# Reading mutations in a minibinder against a Saprospiraceae O-methyltransferase

The starting design is a 65-residue helical minibinder that lies against an O-methyltransferase from a Saprospiraceae bacterium, mainly through its first and third helices. Every structure and binding outcome here is a computer prediction, and none is measured.

Target: MDESKYPDITSKEIRAYCEKWSKEGGQHLSELQNKSEITAQTKMLSGPFLGRFLSLISKILNPQTILELGTFTGYGTLCLAEGLRDNGKIITIEKNAELKQFYSEYVTEMNPHIDIVQHIGDAAEIIPKLEDTFDLVFIDAAKRQYKNYYDLLFDKLNPGGVVLADNVLWKAKVVTKDVDKLGQGLMTFNEYIYNDDRVDNIILPIDDGINLIRKK

Starting binder: MYSKELREMLSLMRQMKEVIDNDGDPKEVERIYKKMEKVAAIGDKKAKDIFLLMKIALRQFVEDQ

Predicted structure:
């Protein structure tokens, strides 16, 4: 990969300053889970700054039901859950069946006070079968599928509901002339959202870009 | 309290994240991955679980390229 072709979205110094002066998340995780080395690694892999943002947005929205596409380590799942209403739930979908026992051991069993509903499989096949409606959706899965996921979930999104689509700037590739197919797909997604009069949106130039979308 | 293998795995995980976060050389990614794989083969459950997370993360990263 040629670094000279892909400008940084945020300088390391600005990023470090923001991280230093943003309060850390994870205060709502169980004491046992917070002391686990596995938890420390899941936080590092998923990005503690993104996790802080997810937690704060969730707390602002106070959602009844959250949909997460791309569970991965489950750290984002727990951050999103920090804003759930008392009887709320989070539905999380992960395609990698290899993570099933990991989720049981390190996520659901360690957090019995959170109503987490896990699905293993293809999100495009699972979303249409869900009977729930959503107040907050986080898309952090197959980037080639963002528009498809958006189209499948839209009617299940409550009025005023929010979608957060991660990595929509794709390491600044969307502003270069040598955009690859994945970058072109994300540009198409962002243009589709911009032209969708059913929503309001803003693209936040933080990390790899977050498209914050609100259904009218 | 941590085994030798777990401590080495954690060090390799930090090295890998540093390389990925700085858009580093794919050869360096492969080199660190091979070391992690060898450590996981003889490591305890925690070391294997950490390697599983890295393996999935890299698979996702490759699929996104």
């Amino acid at each position: 990969m040629d670094e000279s072709k892909y400008p940084d979205i945020t300088s390391k110094e600005i990023r470090a300053y923001c991280e230093k002066w943003s309060k850390e998340g994870g205060q709502h995780l169980s004491e046992l889970q917070n002391k686990s080395e596995i938890t420390a690694q899941t936080k590092m892999l998923s990005g503690p700054f993104l996790g802080r943002f997810l937690s704060l947005i969730s707390k602002i929205l106070n959602p009844q039901t959250i949909l997460e596409l791309g569970t991965f380590t489950g750290y984002g799942t727990l951050c999103l859950a920090e804003g759930l209403r008392d009887n709320g739930k989070i539905i999380t979908i992960e395609k990698n069946a290899e993570l099933k026992q990991f989720y049981s051991e390190y996520v659901t069993e360690m957090n019995p006070h959170i109503d987490i509903v896990q699905h293993i499989g293809d999100a495009a096949e699972i979303i249409p079968k869900l009977e729930d409606t959503f107040d907050l959706v986080f898309i952090d899965a197959a980037k080639r599928q963002y528009k498809n996921y958006y189209d499948l979930l839209f009617d299940k999104l409550n009025p005023g509901g929010v979608v957060l689509a991660d990595n929509v700037l794709w390491k600044a590739k969307v502003v270069t002339k040598d955009v690859d197919k994945l970058g072109q797909g994300l540009m198409t997604f962002n243009e589709y959202i911009y032209n969708d009069d059913r929503v309001d949106n803003i693209i936040l130039p933080i990390d790899d870009g977050i498209n914050l979308i609100r259904k009218k | 309290m941590y085994s030798k293998e777990l401590r080495e795995m954690l060090s390799l995980m930090r090295q890998m994240k540093e390389v990925i976060d700085n858009d580093g050389d794919p050869k360096e990614v492969e080199r660190i991955y091979k070391k992690m794989e060898k450590v996981a083969a003889i490591g305890d459950k925690k070391a294997k679980d950490i390697f599983l997370l890295m393996k999935i993360a890299l698979r996702q990263f490759v699929e996104d390229q």

The binder's Tyr2 and helix 1 follow the target stretch containing Glu37, Gln41, Met44 and Leu45. Helix 3 covers the target's Phe72, Leu99 and Phe102 and forms salt bridges nearby, including to Glu98 and Glu105. Each mutant is made from, and compared with, the best design so far, which I call the incumbent.

## 1. Binder position 52

The first mutation is leucine 52 to tryptophan, on helix 3, where the leucine rests against the target's Glu98 and Leu99.

Predicted affinity rises, making this mutant the incumbent. Tryptophan keeps the same partners, and its broad ring probably covers them more fully. Contacts also shift around helix 1, so the benefit may not be entirely local.

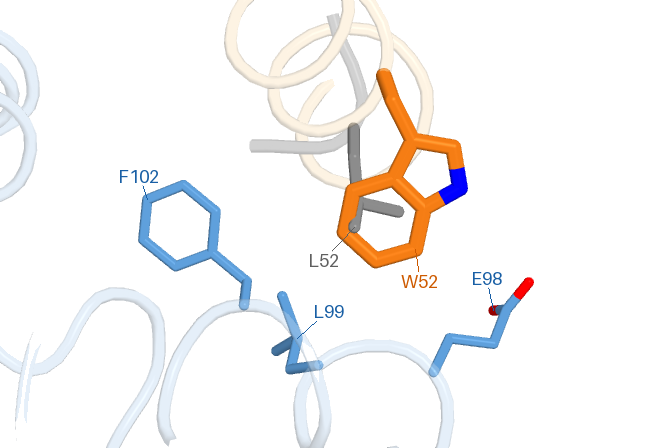
Leucine 52 to tryptophan beside Glu98, Leu99 and Phe102, with the old side chain gray, the new one orange and target residues blue. These views use one predicted model apiece and draw its polar contacts as dashes; the text follows the consensus of the predictions, so the two can differ.

## 2. Binder positions 13 and 53

This mutant combines methionine 13 to phenylalanine with leucine 53 to serine. Met13 lies on the target's Met44 and Leu45, and Leu53 on its Phe72, Thr73 and Phe102.

Computed binding goes down sharply, and the model cannot place the binder reliably. A rigid ring may crowd position 13, or a small polar serine may leave the hydrophobic patch unfilled. Neither mutation is kept.

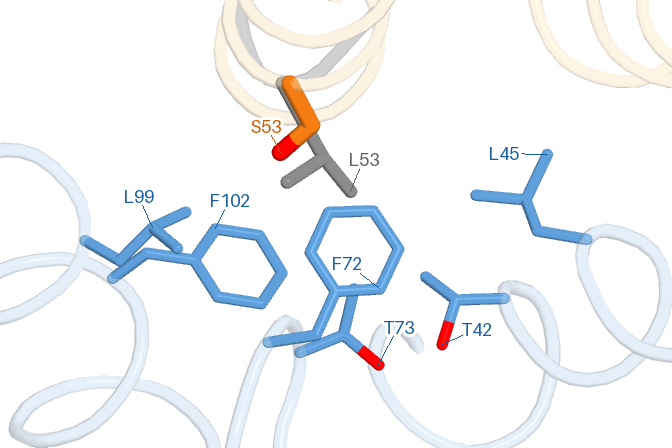
Leucine 53 to serine, overlaid on the earlier design's pose, near the target's Phe72, Thr73 and Phe102.

## 3. Binder positions 22 and 53

Next come asparagine 22 to arginine and leucine 53 to valine. Asn22 only grazes the target's Lys12, while Leu53 meets Phe72, Thr73 and Phe102.

The mutant is expected to be a stronger binder, and both mutations carry forward. Arg22 reaches the target's Asp2, and Val53 retains Thr73 and Phe102. The binder's Trp52 gains a hydrogen bond to the backbone of the target's Glu98, which Ile56 now touches too. A shorter hydrophobic residue may seat helix 3 better, though this pair alone cannot assign credit.

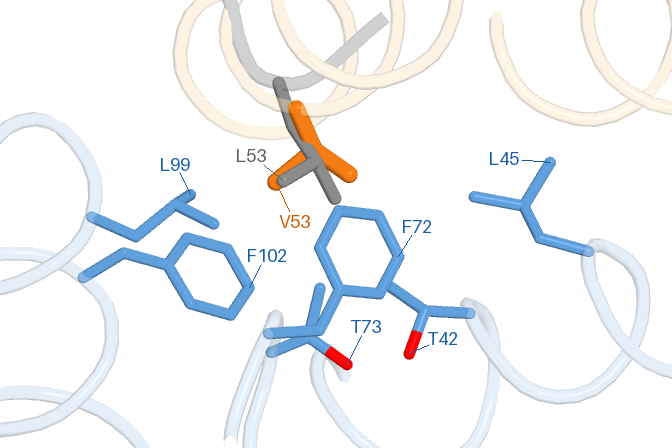
Leucine 53 to valine among the target's Leu45, Phe72, Thr73 and Phe102.

## 4. Binder positions 45 and 49

The mutations are lysine 45 to leucine and aspartate 49 to methionine. Lys45 forms a salt bridge with the target's Glu105. Asp49 sits near that same negative charge, contacts Phe102 and hydrogen-bonds to Tyr106.

By the model, this mutant is far less likely to bind, and no dependable pose emerges. The new side chains can supply neither polar interaction, which plausibly outweighs any relief from charge repulsion. The incumbent stays.

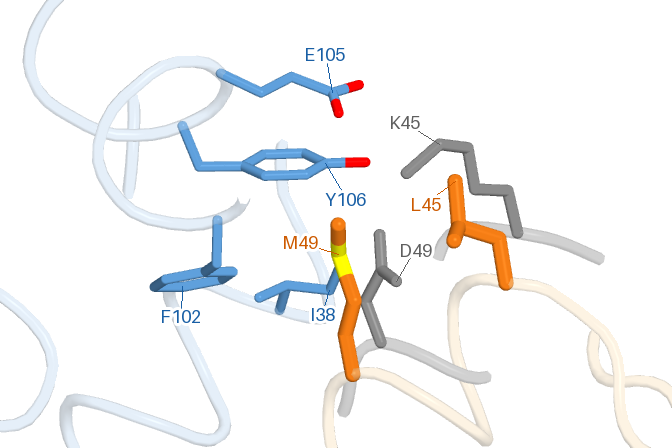
Lysine 45 to leucine and aspartate 49 to methionine near the target's Phe102, Glu105 and Tyr106.

## 5. Binder positions 56, 60 and 64

Along helix 3, we have isoleucine 56 to valine, glutamine 60 to methionine and aspartate 64 to glutamate. Ile56 contacts the target's Glu98 and Leu99, Gln60 has no lasting partner, and Asp64 brushes Leu182.

The combination is predicted to boost binding and becomes the incumbent. Val56 keeps both partners, Glu64 skims Lys143 and Leu182, and Met60 settles against the target's Phe72. A flexible, nonpolar methionine suits an aromatic ring, making it a plausible but unproven source of the gain.

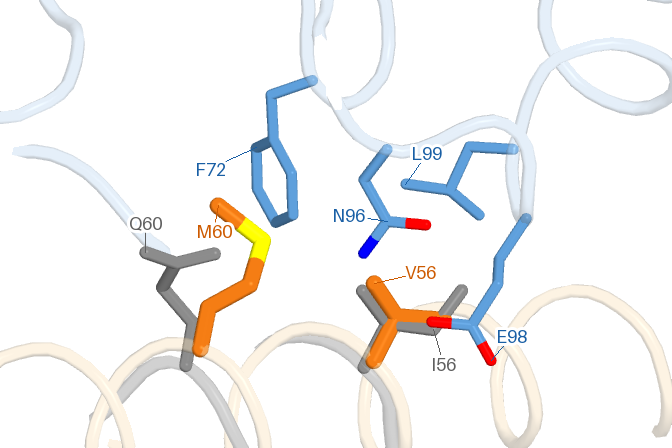
Isoleucine 56 to valine and glutamine 60 to methionine beside the target's Phe72, Glu98 and Leu99.

## 6. Binder positions 10 and 56

Here leucine 10 to phenylalanine accompanies valine 56 to glycine. Leu10 sits against the target's Gln41 and Met44, and Val56 against Glu98 and Leu99.

Predicted affinity falls steeply, so both are dropped. Phe10 preserves its contacts, but Gly56 only brushes the target's Asn96, and the binder's Met60 leaves Phe72. I suspect the glycine, which removes a packing side chain and tends to destabilize helices.

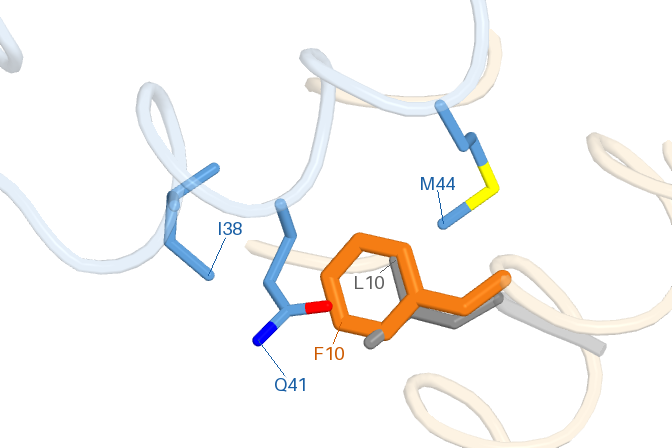
Leucine 10 to phenylalanine beside the target's Ile38, Gln41 and Met44.

## 7. Binder positions 13, 14 and 59

This mutant carries methionine 13 to valine, arginine 14 to glutamine and arginine 59 to valine. Met13 contacts the target's Met44 and Leu45, Arg14 leans on Met44, and Arg59 forms a salt bridge with Glu98.

It is expected to be a much weaker binder and is set aside. Val13 keeps its partners, Gln14 hardly reaches Met44, and Val59 loses the target altogether. The missing salt bridge is a likely cost, although the shorter helix 1 side chains may contribute.

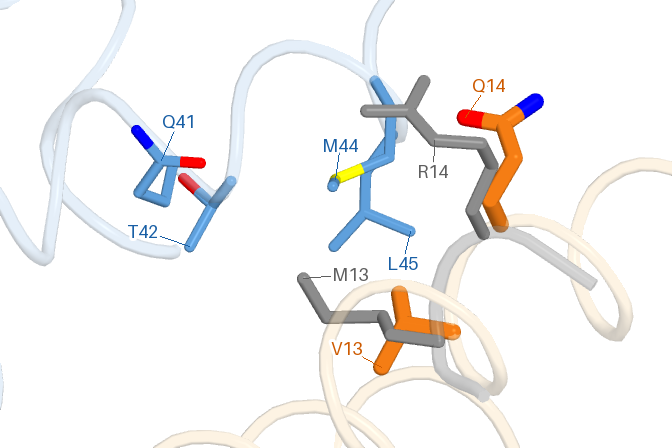
Methionine 13 to valine and arginine 14 to glutamine near the target's Gln41, Met44 and Leu45.

## 8. Binder positions 14 and 56

Now take arginine 14 to isoleucine with valine 56 to tyrosine. The arginine touches the target's Met44, and the valine touches Glu98 and Leu99.

Computed binding goes down, leaving the incumbent in place. Ile14 still meets Met44. Tyr56 adds contact with the target's Phe72 and hydrogen bonds to Glu94 and Asn96, but the binder's Met60 loses Phe72. The bulky ring may simply displace a useful neighbor, so extra contacts need not mean a better fit.

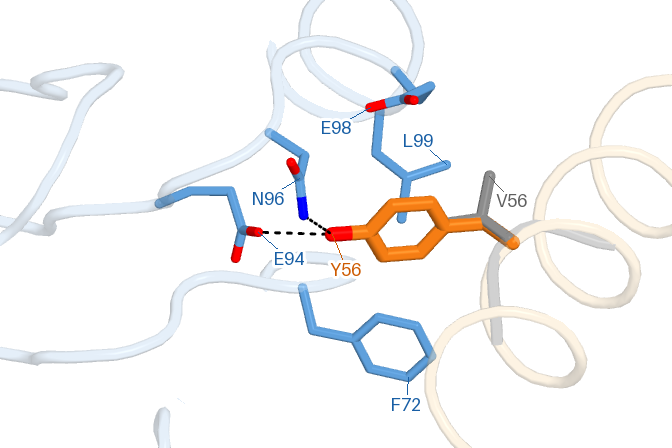
Valine 56 to tyrosine among the target's Phe72, Glu94, Asn96, Glu98 and Leu99.

## 9. Binder position 64

The single mutation is glutamate 64 to tryptophan, near the binder's C-terminus, where the glutamate skims the target's Lys143 and Leu182.

Predicted affinity is essentially unchanged, and Glu64 stays. Tryptophan finds the target's Ala142 and Trp170, but packing at this potentially mobile helix end seems to add little.

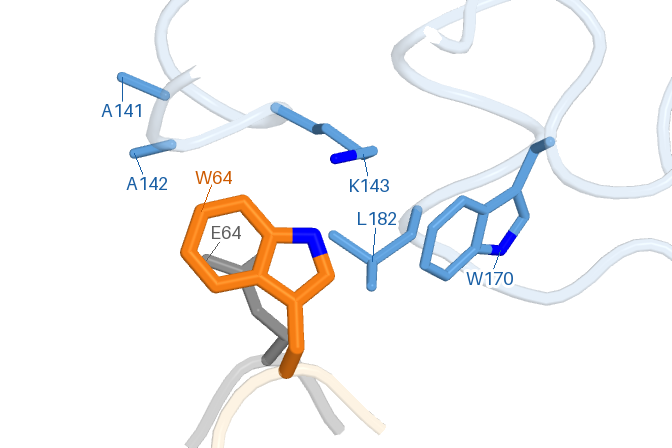
Glutamate 64 to tryptophan near the target's Ala142, Lys143, Trp170 and Leu182.

## 10. Binder positions 17 and 22

The pair here is lysine 17 to valine and arginine 22 to glutamate. Lys17 rests on the target's Leu45, and in the incumbent Arg22 sits near the similarly charged Lys12.

These mutations are predicted to diminish binding and are not kept. Val17 contacts Met44 instead, while Glu22 only grazes the target's Met1 and makes no salt bridge with Lys12. The binder's Trp52 also loses its hydrogen bond. Valine may lack the reach of lysine's long carbon chain, and the charge reversal brings no visible compensation.

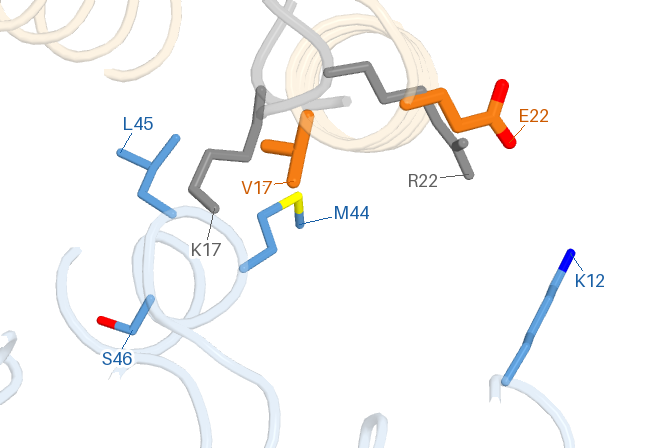
Lysine 17 to valine and arginine 22 to glutamate with the target's Lys12, Met44 and Leu45.

## 11. Binder positions 2, 52 and 61

This mutant joins tyrosine 2 to proline, tryptophan 52 to valine and phenylalanine 61 to tyrosine. Tyr2 lies along the target's Glu37, Ile38 and Gln41, hydrogen-bonding to the last. Trp52 covers Glu98 and bonds to its backbone, while Phe61 brushes Lys171.

The model rates it less likely to bind, so the incumbent holds. Pro2 makes no persistent contact, Val52 touches Glu98 without the hydrogen bond, and Tyr61 remains marginal. Losing either aromatic at 2 or 52 could account for the decline.

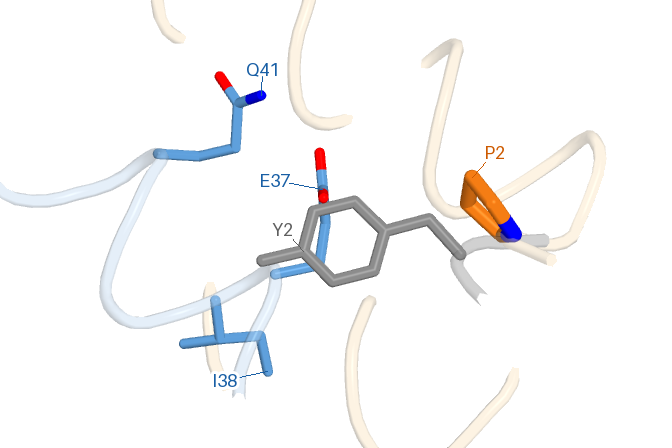
Tyrosine 2 to proline beside the target's Glu37, Ile38 and Gln41.

## 12. Binder position 53

Valine 53 to leucine restores the starting residue at a site touching the target's Thr73 and Phe102.

Predicted affinity falls, and valine is retained. Leucine adds the target's Thr42, but the binder's Trp52 loses its hydrogen bond, Val56 loses Glu98, and Asp49 loses Phe102. The longer side chain seems to nudge helix 3 out of position, which supports a role for valine in mutant 3.

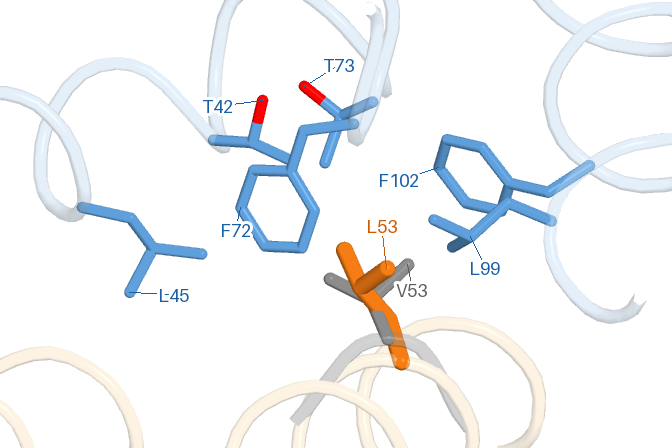
Valine 53 to leucine among the target's Thr42, Phe72, Thr73 and Phe102.

## 13. Binder positions 14 and 20

On helix 1, the mutations are arginine 14 to glutamate and isoleucine 20 to valine. Arg14 touches the target's Met44, whereas Ile20 has no consistent partner.

Computed binding stays about level, and the incumbent is unchanged. Glu14 still touches Met44, and Val20 stays clear of the target. Charge at 14 apparently matters little, which shifts suspicion toward the other mutations in mutants 7 and 8.

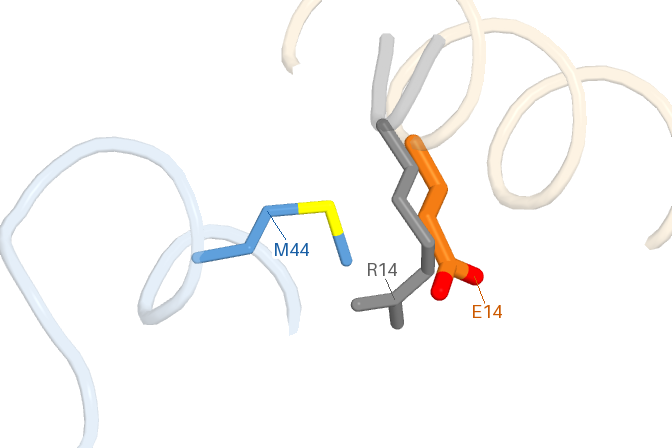
Arginine 14 to glutamate beside the target's Met44.

## 14. Binder positions 21, 53 and 54

Next are aspartate 21 to asparagine, valine 53 to isoleucine and methionine 54 to arginine. Asp21 has no regular target partner, Val53 meets the target's Thr73 and Phe102, and Met54 lies against its Leu45.

The mutant is expected to be a far weaker binder, with no trustworthy pose, and is discarded. Arginine may force a charge into hydrophobic surroundings, and isoleucine may crowd position 53. Their effects cannot be separated here.

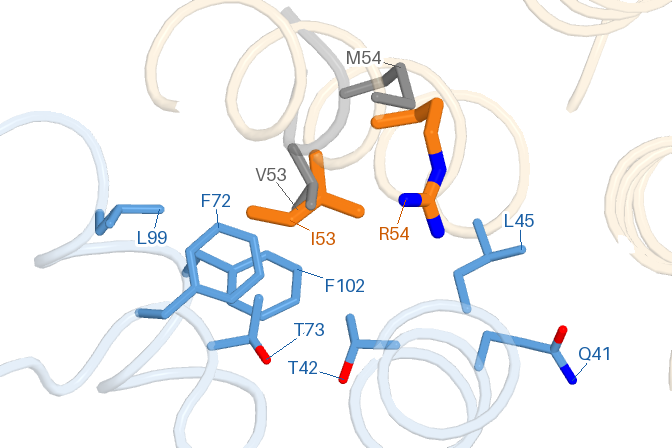
Valine 53 to isoleucine and methionine 54 to arginine near the target's Leu45, Thr73 and Phe102.

## 15. Binder position 2

Tyrosine 2 to histidine is tried alone, in the N-terminal loop. The tyrosine contacts the target's Glu37, Ile38 and Gln41 and hydrogen-bonds to Gln41.

Computed binding goes down by a wide margin, so tyrosine stays. Histidine hydrogen-bonds to Glu37 instead and loses Ile38. Farther away, the binder's Trp52 loses its hydrogen bond and Val56 leaves Glu98. Tyrosine's larger ring may help orient the whole binder, though the contacts do not explain why this drop exceeds that of the proline-containing mutant 11.

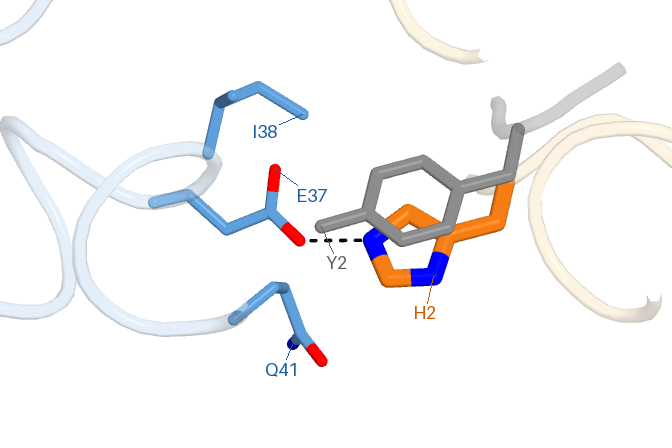
Tyrosine 2 to histidine beside the target's Glu37, Ile38 and Gln41.

## 16. Binder positions 10, 52 and 64

This mutant has leucine 10 to isoleucine, tryptophan 52 to leucine and glutamate 64 to aspartate. Leu10 contacts the target's Gln41 and Met44, Trp52 covers and hydrogen-bonds to Glu98, and Glu64 grazes Lys143 and Leu182.

The set is predicted to diminish binding greatly and is not adopted. Ile10 loses Met44, Leu52 trades Glu98 for Leu99, and the binder's Tyr2 loses its packing against Gln41. Asp64 gains a salt bridge to the target's Lys143, evidently too little to compensate. Mutant 1 suggests that removing tryptophan is part of the cost.

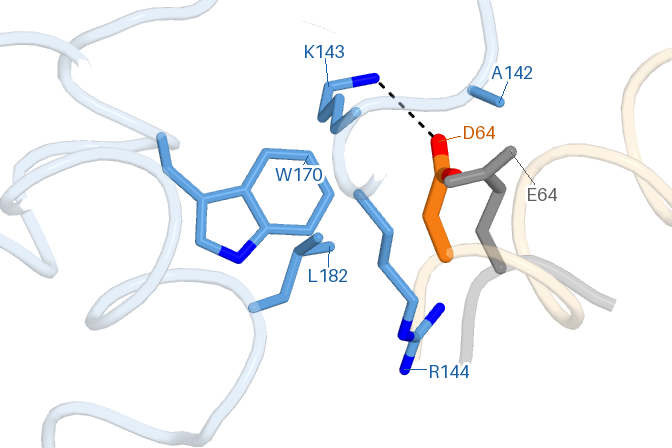
Glutamate 64 to aspartate near the target's Lys143, Trp170 and Leu182.

## 17. Binder position 64

Glutamate 64 to glutamine removes the charge from a side chain in light contact with the target's Lys143 and Leu182.

By the model, this mutant is about as likely to bind as the incumbent, which keeps Glu64. Glutamine brushes the same residues plus Trp170, again suggesting a tolerant position.

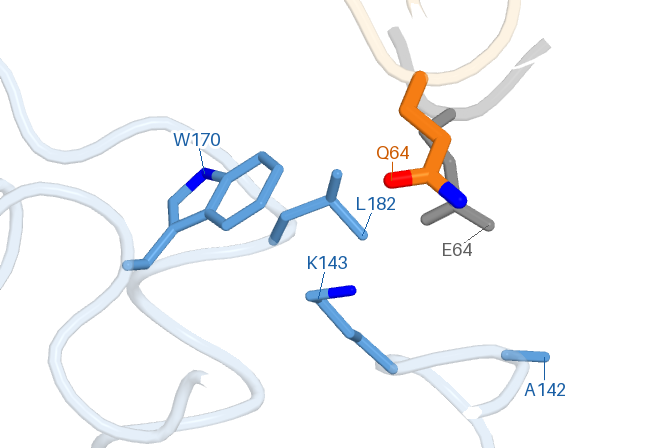
Glutamate 64 to glutamine near the target's Lys143, Trp170 and Leu182.

## The best design and what the target wants

The best design is mutant 5, carrying Arg22, Trp52, Val53, Val56, Met60 and Glu64. Its interface is modelled with confidence, and its predicted affinity is far above that of the starting design.

Final binder: MYSKELREMLSLMRQMKEVIDRDGDPKEVERIYKKMEKVAAIGDKKAKDIFWVMKVALRMFVEEQ

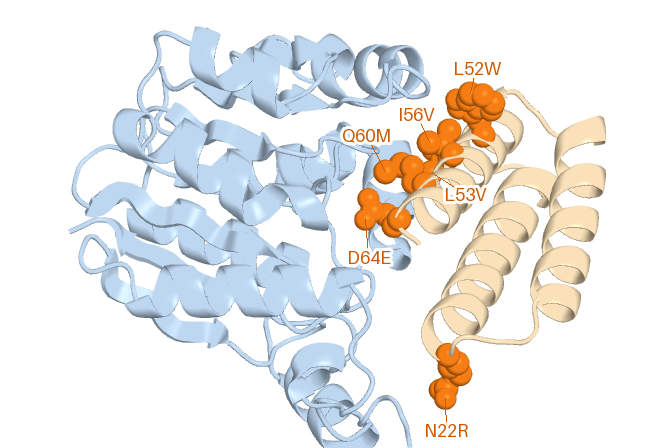
The final complex, with the target pale blue, the binder pale orange and side chains that differ from the start as orange spheres.

The predictions favor a closely fitted helix 3, with tryptophan at 52 over the target's Glu98 and a compact valine at 53 against Thr73 and Phe102. At the N-terminus, they favor tyrosine at 2 along Glu37, Ile38 and Gln41. Single mutations support each of these choices.

Combined mutations give weaker evidence for the rest. They favor a small aliphatic residue at 56 and methionine at 60, beside the target's Leu99 and Phe72 respectively. Around its Met44 and Leu45, they favor keeping the binder's Leu10, Met13, Lys17 and Met54. The polar partners also look worth preserving: binder Lys45 with Glu105, Asp49 with Tyr106, and Arg59 with Glu98.

Binder positions 14 and 64 appear permissive. The predictions argue against enlarging 53 or shrinking the aromatics at 2 and 52, and more tentatively against serine at 53, glycine or tyrosine at 56, and a charge at 54. A new contact is a poor guide by itself, since several mutants gain one, lose others and fall in predicted affinity.